The starting design is a nanobody set against a largely helical surface of its target, a RecO N-terminal domain-containing protein (a DNA replication/recombination mediator) from Verrucomicrobiota.

Target sequence: MPDPELEIRGVLLNQEDTGENFSRLTLFSTHGLLRCLLRKSRKLSAVSPPDLFDEVEIILQPPKNQGISFVKEYQVLQKRMSLAMDRSRFETAGFLARFYIDNGEHLLDSPQFYRILQNALGSLLEDGFPPTVLVKSLFLFAREEGLPVKESWLSDLPSKTLEQAVTLLKRPVKESGDLNDLVPSLLESLCQWLRTDTELRC

Starting nanobody: QVQLQESGGGLVQPGGSLRLSCAASGDISTFISEGWYRQSPGKQRELVATIYSDGNTDHVYSVKGRFTISRENAKNAWYLQMNSLKPEDTGVYYCHALDDWDGSSWGQGTQVTVSS

The two are predicted to dock like this:
């Protein structure tokens, strides 16, 4: 009997051509990174392919010889093209895509990483301040990975900055506008800590 | 840290319905997502449904069209409406919240049994 088809829900992080007939898709799913091949359609009436950052549901054909899986069917569950309407939001989504691609192979098996990514993209769509979305998303990512971000990064901030960072982390993105001037430097500080004190690539 | 408490589990016949509730001890408007997980005997806990701060929802394929997650911020609660229940839906159901500051919070679980 043929192997069962695999149904995956994920966010499209990268799409690149592979020869004339295929696109290589990189998705982040509830089970981590997934790479698969999508056959390009030449029909004018074909369903349009997914765009970067779309949430998709795909059905994979099982590989016959332990090779790469092919997409049998897909459905776009949420379009995110409006991220491209603003340079800062699009660049922030691109940063998240690189971050998840660079670090996703060795994550703990937890659906929370998918939920963190989905929430970050949703906040950008609702005009969340991109540096704030990044700080909060990376902080929670580090916590979910089991890294001592509270005990090492946060606790070592100067007293006034620490107080403001705690406030930022406890508020929703949309209620944090009074802290916007602080946040880009806070983001730089967190990224520096991730690069120097952890195995994460930032 | 927020405390979470499930209710609404029970015994139901196949094809029946249940509505699970999760009550939080604090303000849920700051959470990045709320969800429901389930664990069948001998299996790992699996995600069933998520609702995000923007109101978007995710459901696993096996419950799509049968289960619906919803949220009432004013009551600090969220729900799982479970219709067309099957024996395969039997398990302990846990509510879950994800928050930037507190991370993951879990309820203690409520039993759902689908049997004739």
């Amino acid at each position: 009997m043929p192997d069962p088809e695999l149904e995956i829900r994920g966010v499209l992080l990268n799409q690149e051509d592979t020869g004339e007939n295929f696109s290589r898709l990189t998705l982040f799913s509830t089970h981590g990174l997934l790479r698969c091949l999508l056959r390009k359609s030449r029909k004018l009436s074909a369903v349009s392919p997914p765009d970067l950052f779309d949430e998709v549901e795909i059905i994979l054909q099982p590989p016959k010889n332990q090779g790469i899986s092919f997409v049998k069917e897909y459905q776009v569950l949420q379009k995110r093209m409006s991220l491209a309407m603003d340079r800062s939001r699009f660049e922030t989504a691109g940063f998240l895509a690189r971050f998840y691609i660079d670090n996703g192979e060795h994550l703990l098996d937890s659906p929370q990483f998918y939920r963190i990514l989905q929430n970050a993209l949703g906040s950008l769509l609702e005009d969340g301040f991109p540096p704030t979305v990044l700080v909060k998303s990376l902080f929670l990512f580090a916590r979910e990975e089991g890294l001592p971000v509270k005990e090492s990064w946060l606790s070592d901030l100067p007293s006034k900055t620490l107080e403001q960072a705690v406030t930022l982390l406890k508020r929703p993105v949309k209620e944090s506008g009074d802290l916007n001037d602080l946040v880009p430097s806070l983001l730089e500080s967190l990224c520096q800590w991730l690069r120097t004190d952890t195995e994460l690539r930032c | 840290q927020v405390q979470l408490q499930e209710s609404g589990g029970g015994l139901v016949q196949p094809g029946g319905s249940l509505r699970l509730s999760c009550a939080a001890s604090g303000d849920i408007s700051t959470f990045i997502s709320e969800g429901w997980y389930r664990q069948s005997p001998g299996k790992q806990r699996e995600l069933v449904a998520t609702i995000y701060s923007d109101g978007n929802t995710d459901h696993v394929y096996s419950v799509k069209g049968r289960f619906t997650i919803s949220r009432e911020n004013a009551k600090n609660a969220w729900y799982l409406q479970m219709n067309s229940l099957k024996p395969e839906d039997t398990g302990v159901y846990y509510c879950h919240a994800l928050d930037d500051w507190d991370g993951s919070s879990w309820g203690q679980g409520t039993q759902v049994t689908v049997s004739s």

All structures and binding effects described here are computed, and nothing has been measured. Numbering runs sequentially along each chain and follows no antibody scheme.

The binder's Y37, T50, Y52, H96 and L98 gather around target R115. In CDR3, D100 forms a salt bridge with target K136, and W101 lies against target K150, L154, V166, L169 and K170. In CDR1, I32 touches target I116, N119 and L140, while D54 of CDR2 sits near the like charge of target E126. Each mutant is built on and compared with the reference, the best design so far, which at first is this one.

## Mutant 1: position 32

Changing I to T at position 32, in CDR1, gives a mutant that outperforms the reference in silico. Isoleucine rests against target I116, N119 and L140, whereas threonine hydrogen-bonds to N119. A small polar side chain plausibly suits that amide better. The binder also moves, with its Y52 gaining a hydrogen bond to target R115 and its T30 leaving target P172. This mutant becomes the reference.

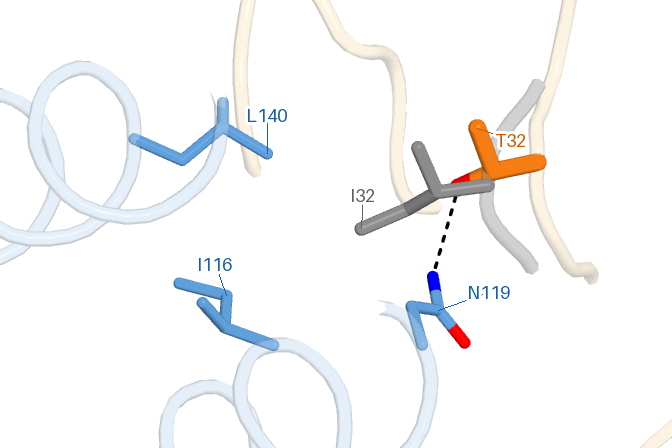
Position 32 changes from I (gray, the old side chain) to T (orange, the new one) beside target I116, N119 and L140 (blue). In every panel, a dashed line is a polar contact in that particular model; some don't hold up in repeat predictions, and the text doesn't count them.

## Mutant 2: position 96

With H to V at position 96, in CDR3, the design underperforms in silico by a wide margin. Histidine only grazes target Q112, and valine only grazes Q112 and R115, so the direct contacts explain little. The effect may be indirect: binder T50 loses its hydrogen bond to R115, although binder S33 gains bonds to it. Histidine stays.

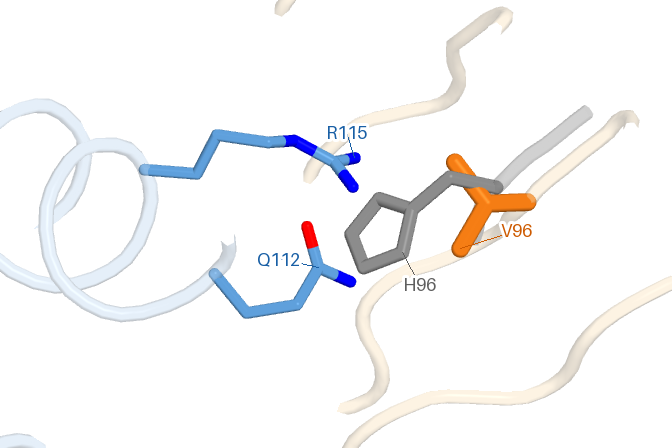
H to V at position 96, with target Q112 and R115.

## Mutant 3: positions 50 and 100

T to D at position 50 (CDR2) and D to T at position 100 (CDR3) together outperform the reference in silico. At 50, a hydrogen bond to target R115 becomes a salt bridge. At 100, the salt bridge to target K136 goes, but threonine touches both K136 and L169, perhaps helped by its methyl group. The binder resettles, its S33 bonding to R115 and its T32 keeping contact with target N119 without a hydrogen bond. Neither change can be credited alone, and both are carried forward.

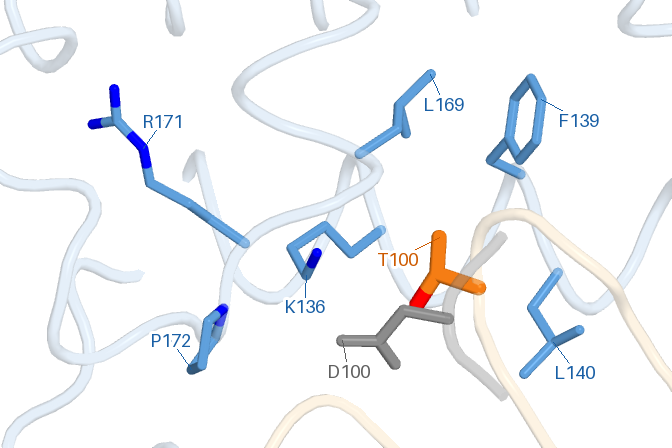
D to T at position 100, with target residues including K136, L140 and L169.

## Mutant 4: positions 35 and 52

The mutant with G to Y at position 35 (CDR1) and Y to H at position 52 (CDR2) underperforms badly in silico. The new tyrosine leans on target R115, which glycine hardly reaches. Histidine hydrogen-bonds to target N119 but gives up the old ring's broad contact with R115, Q118 and N119. Binder Y37 also loses target P111 and Q112. Crowding at 35 or lost coverage at 52 could be responsible, and neither change is kept.

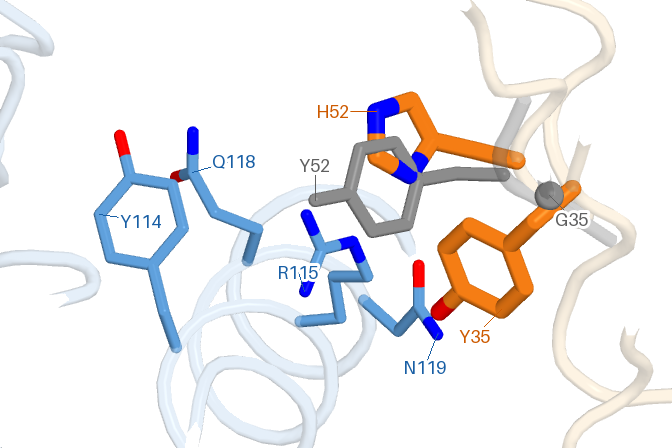
Y to H at position 52 and G to Y at position 35, with target Y114, R115, Q118 and N119.

## Mutant 5: positions 101 and 104

Pairing W to F at position 101 with S to D at position 104, both in CDR3, greatly underperforms in silico. Phenylalanine keeps most of tryptophan's contacts but loses target L154 and a backbone hydrogen bond to target K150. Serine's hydrogen bonds to target E144 disappear, and aspartate puts a negative charge beside that glutamate. Repulsion is a likely contributor, though the pair does not isolate it. The reference stands.

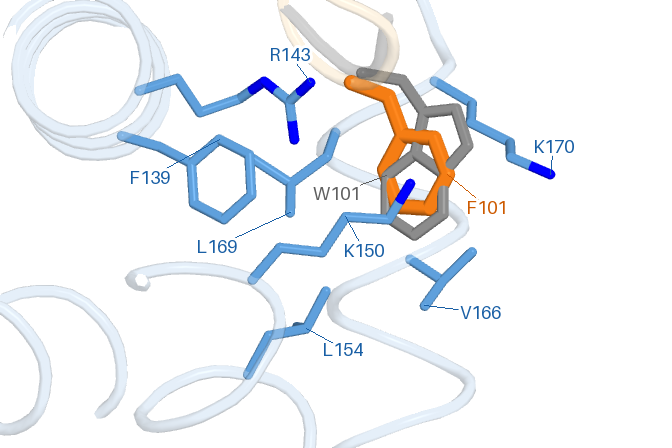
W to F at position 101, with target residues including K150, L154, V166 and L169.

## Mutant 6: positions 52 and 98

Y to F at position 52 plus L to P at position 98, in CDR3, underperforms severely in silico. The mutant cannot be placed reliably on the target, so its contacts are unknown. In the reference, Y52 covers target R115, Q118 and N119, and L98 touches R115, L140 and E144. Proline may distort CDR3, but the missing tyrosine hydroxyl could matter too. Both changes are dropped.

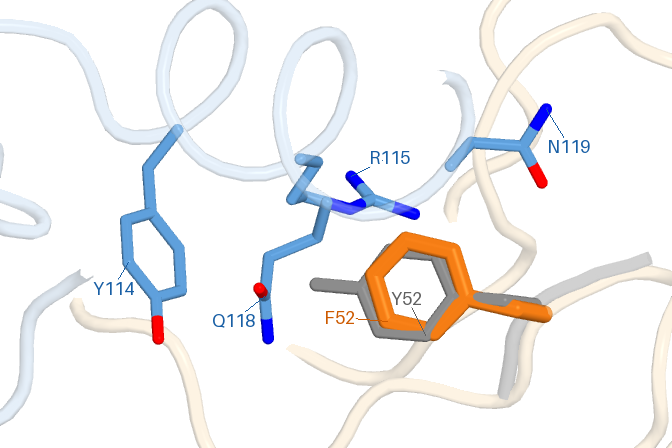
Y to F at position 52, overlaid on the reference pose, with target Y114, R115, Q118 and N119.

## Mutant 7: position 32

Returning T to I at position 32 underperforms in silico. Threonine touches target N119 and L140, while isoleucine now reaches only N119. Nearby, binder S33 loses its hydrogen bond to target R115, and binder Y52 loses N119. Threonine is thus favored in two backgrounds, perhaps because its smaller, polar side chain lets its neighbors settle. It stays.

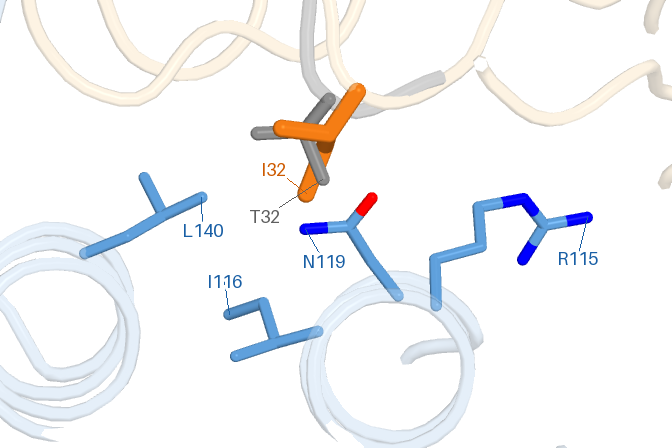
T to I at position 32, with target R115, I116, N119 and L140.

## Mutant 8: positions 33 and 98

The design underperforms heavily in silico with S to T at position 33 (CDR1) and L to R at position 98. No dependable binding arrangement emerges. Both original residues contact target R115, serine through a hydrogen bond. Arginine would bring a positive charge close to it, and threonine adds a branch, but these remain guesses. The reference is unchanged.

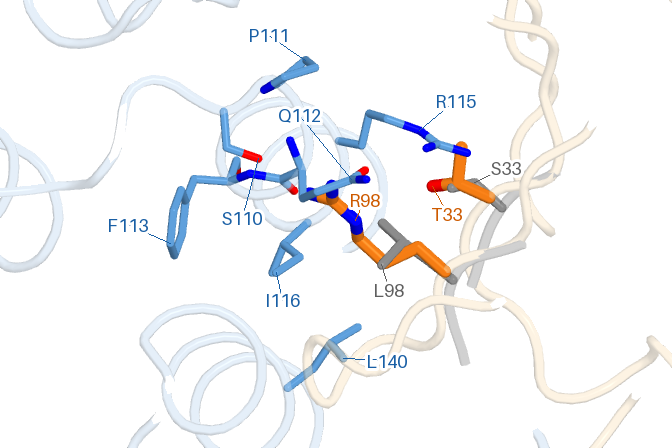
L to R at position 98 and S to T at position 33, overlaid on the reference pose, with target residues including Q112, R115 and L140.

## Mutant 9: positions 98 and 100

Combining L to A at position 98 with T to D at position 100 underperforms sharply in silico, and the mutant's position on the target is uncertain. Alanine is probably too short to span target R115, L140 and E144 as leucine does. Aspartate replaces a threonine that touches target K136 and L169. Since the starting design accommodates D100, suspicion falls more on losing leucine. Neither change is retained.

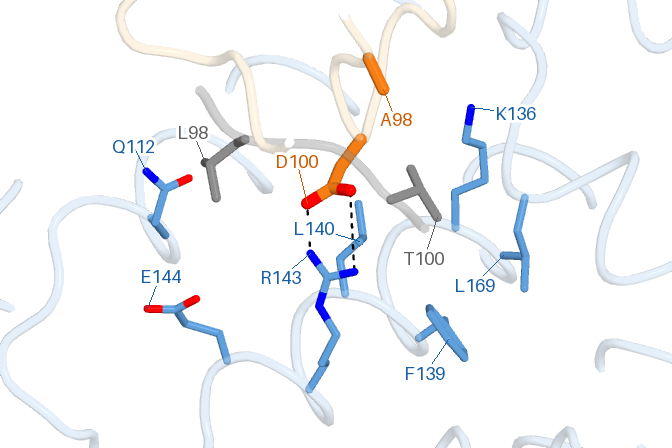
T to D at position 100 and L to A at position 98, with target residues including K136, L140, E144 and L169.

## Mutant 10: positions 34 and 35

E to G at position 34 and G to F at position 35, both in CDR1, underperform by a large margin in silico. The original residues only brush target R115. The new glycine makes no lasting contact, and phenylalanine presses against R115, while binder Y37 loses target P111 and R115, and binder L47 loses P111. As in mutant 4, a ring at 35 may displace the framework, though each case includes a second change. The reference holds.

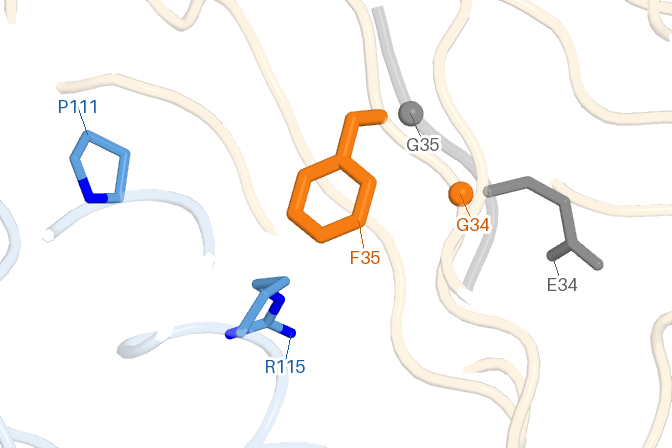
G to F at position 35 and E to G at position 34, with target P111 and R115.

## Mutant 11: positions 34 and 103

With E to T at position 34 and G to V at position 103, in CDR3, the mutant strongly underperforms in silico. It yields no trustworthy model of the complex. E34 is only marginally in contact with target R115, as is G103 with target L140, R143 and E144, so contacts offer little explanation. Glycine may permit a loop shape that valine cannot adopt. Both changes are discarded.

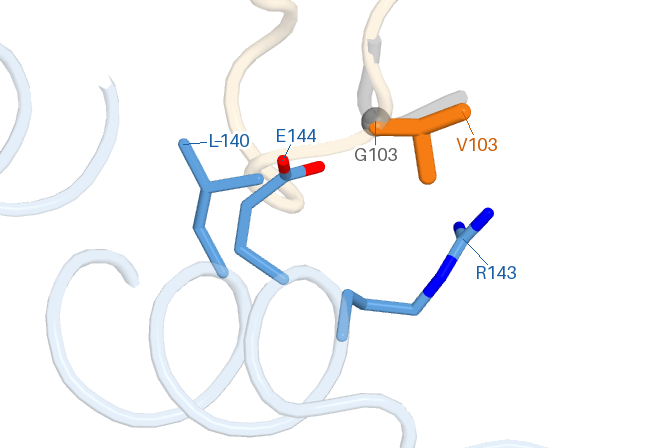
G to V at position 103, overlaid on the reference pose, with target L140, R143 and E144.

## Mutant 12: positions 54 and 59

D to S at position 54 and H to R at position 59, both in CDR2, outperform the reference in silico. Aspartate lies against target E126, while serine rests on target G122, plausibly relieving repulsion between two acids. Histidine's backbone hydrogen bond to target R9 gives way to a bond from arginine to target Q78, despite the nearby positive charge of target R80. Binder D50 switches its salt bridge from target R115 to R9, which binder Y61 now touches too. The gain belongs to the pair, and this becomes the reference.

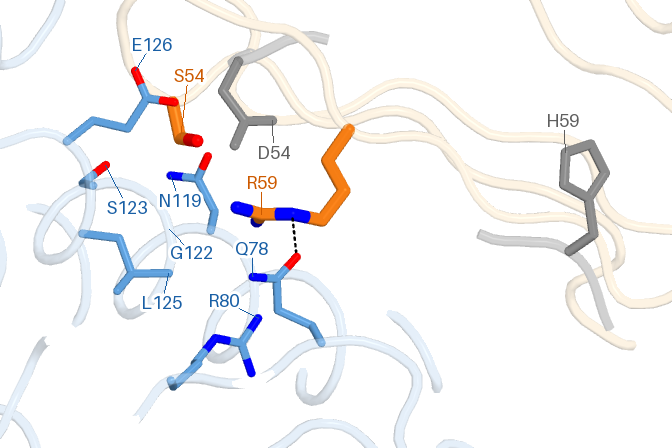
H to R at position 59 and D to S at position 54, with the old binder overlaid on the new pose and target residues including Q78, R80, G122 and E126.

## Mutant 13: positions 54 and 104

Changing S to D at position 54 and S to D at position 104 underperforms greatly in silico. At 54, aspartate trades contact with target G122 for a hydrogen bond to target S123, but sits near target E126. At 104, it again replaces hydrogen bonds to target E144 with a like charge. Both changes bring acid close to acid, a likely reason for the drop. The serines stay.

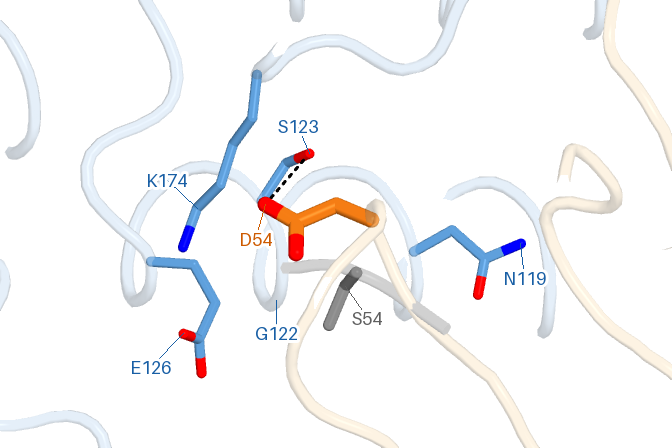
S to D at position 54, with target residues including G122, S123 and E126.

## Mutant 14: positions 32 and 50

T to E at position 32 with D to T at position 50 performs about level with the reference in silico. Where threonine simply touches target N119, glutamate hydrogen-bonds to it and reaches target L140. Position 50 gives up its salt bridge with target R9 and lies against target R115. Either both changes are tolerated or their effects cancel. The reference is kept.

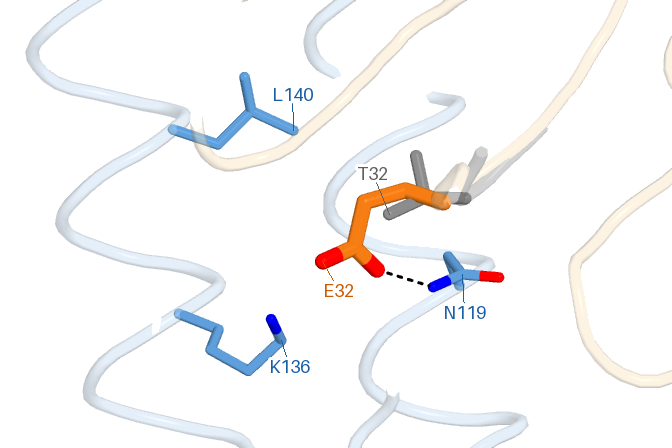
T to E at position 32, with target N119, K136 and L140.

## Mutant 15: position 104

On its own, S to F at position 104 underperforms by a wide margin in silico. Phenylalanine touches target Q112, R115, I116 and E144, but serine's side-chain and backbone hydrogen bonds to E144 are gone. Binder Y37 also loses its bond to R115. The added surface apparently cannot make up for these polar contacts, and serine remains.

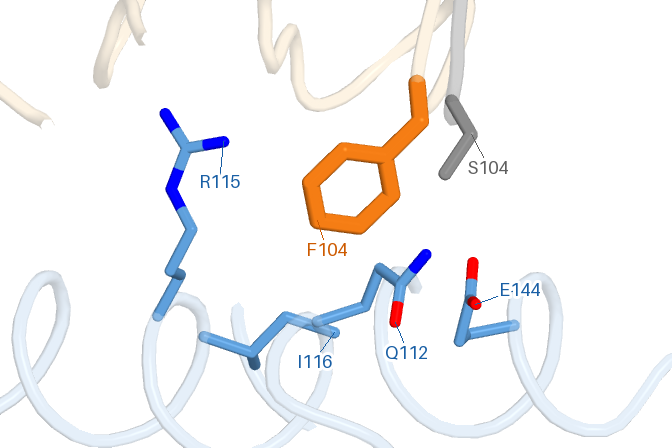
S to F at position 104, with target Q112, R115, I116 and E144.

## Mutant 16: position 101

W to Y at position 101 roughly matches the reference in silico. Tyrosine keeps the backbone hydrogen bond to target R143 and contact with target K150, V166, L169 and K170, losing L154 and the backbone bond to K150. Phenylalanine shows the same pattern in mutant 5, which suggests that the drop there owes more to D104. Tryptophan is retained.

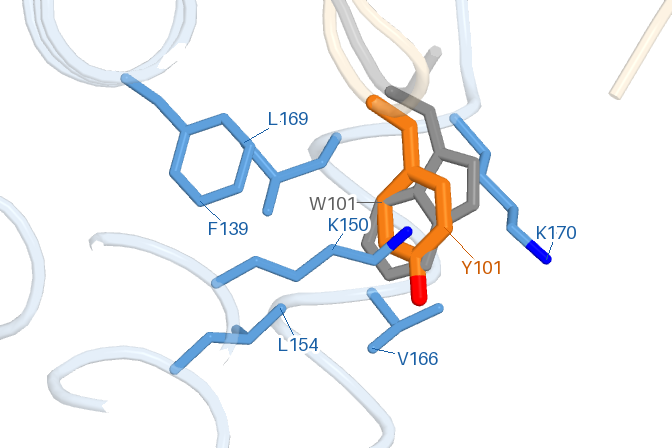
W to Y at position 101, with target residues including K150, L154, V166 and L169.

## What the target asks of a binder

The best design is mutant 12, which far outperforms the starting design in silico and has a confidently modelled interface. It carries I to T at position 32, T to D at 50, D to S at 54, H to R at 59 and D to T at 100.

Final nanobody: QVQLQESGGGLVQPGGSLRLSCAASGDISTFTSEGWYRQSPGKQRELVADIYSSGNTDRVYSVKGRFTISRENAKNAWYLQMNSLKPEDTGVYYCHALDTWDGSSWGQGTQVTVSS

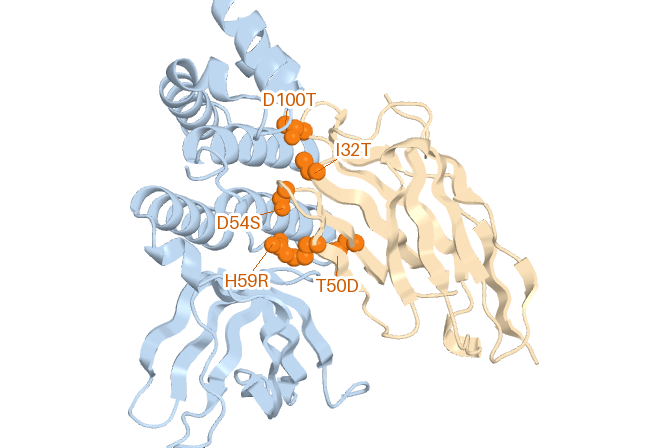
The whole final complex, with the target in pale blue, the binder in pale orange and side chains that differ from the start as orange spheres.

The predictions favor keeping the binder's S33, Y37, L47, Y52, H96 and L98 around target R115. Of these, only H96 is tested alone, but every mutant that replaces L98 loses a reliable fit. In CDR3, they favor a large aromatic at 101, W or Y, against the target patch around V166 and L169, and a small hydrogen-bonding serine at 104 facing target E144.

Toward the edges, the predictions favor threonine over isoleucine at 32, beside target N119, and neutral S54 together with R59, which reaches target Q78. D50 and T100 help as a pair, though the salt bridge at 50 may be dispensable.

They disfavor acidic side chains near target E126 and E144, and a bulky ring at 104. On the weaker evidence of paired changes, they also argue against rings at 35 and against replacing E34 or G103. New contacts offer little predicted benefit when they come at the expense of those already made with target R115 and E144.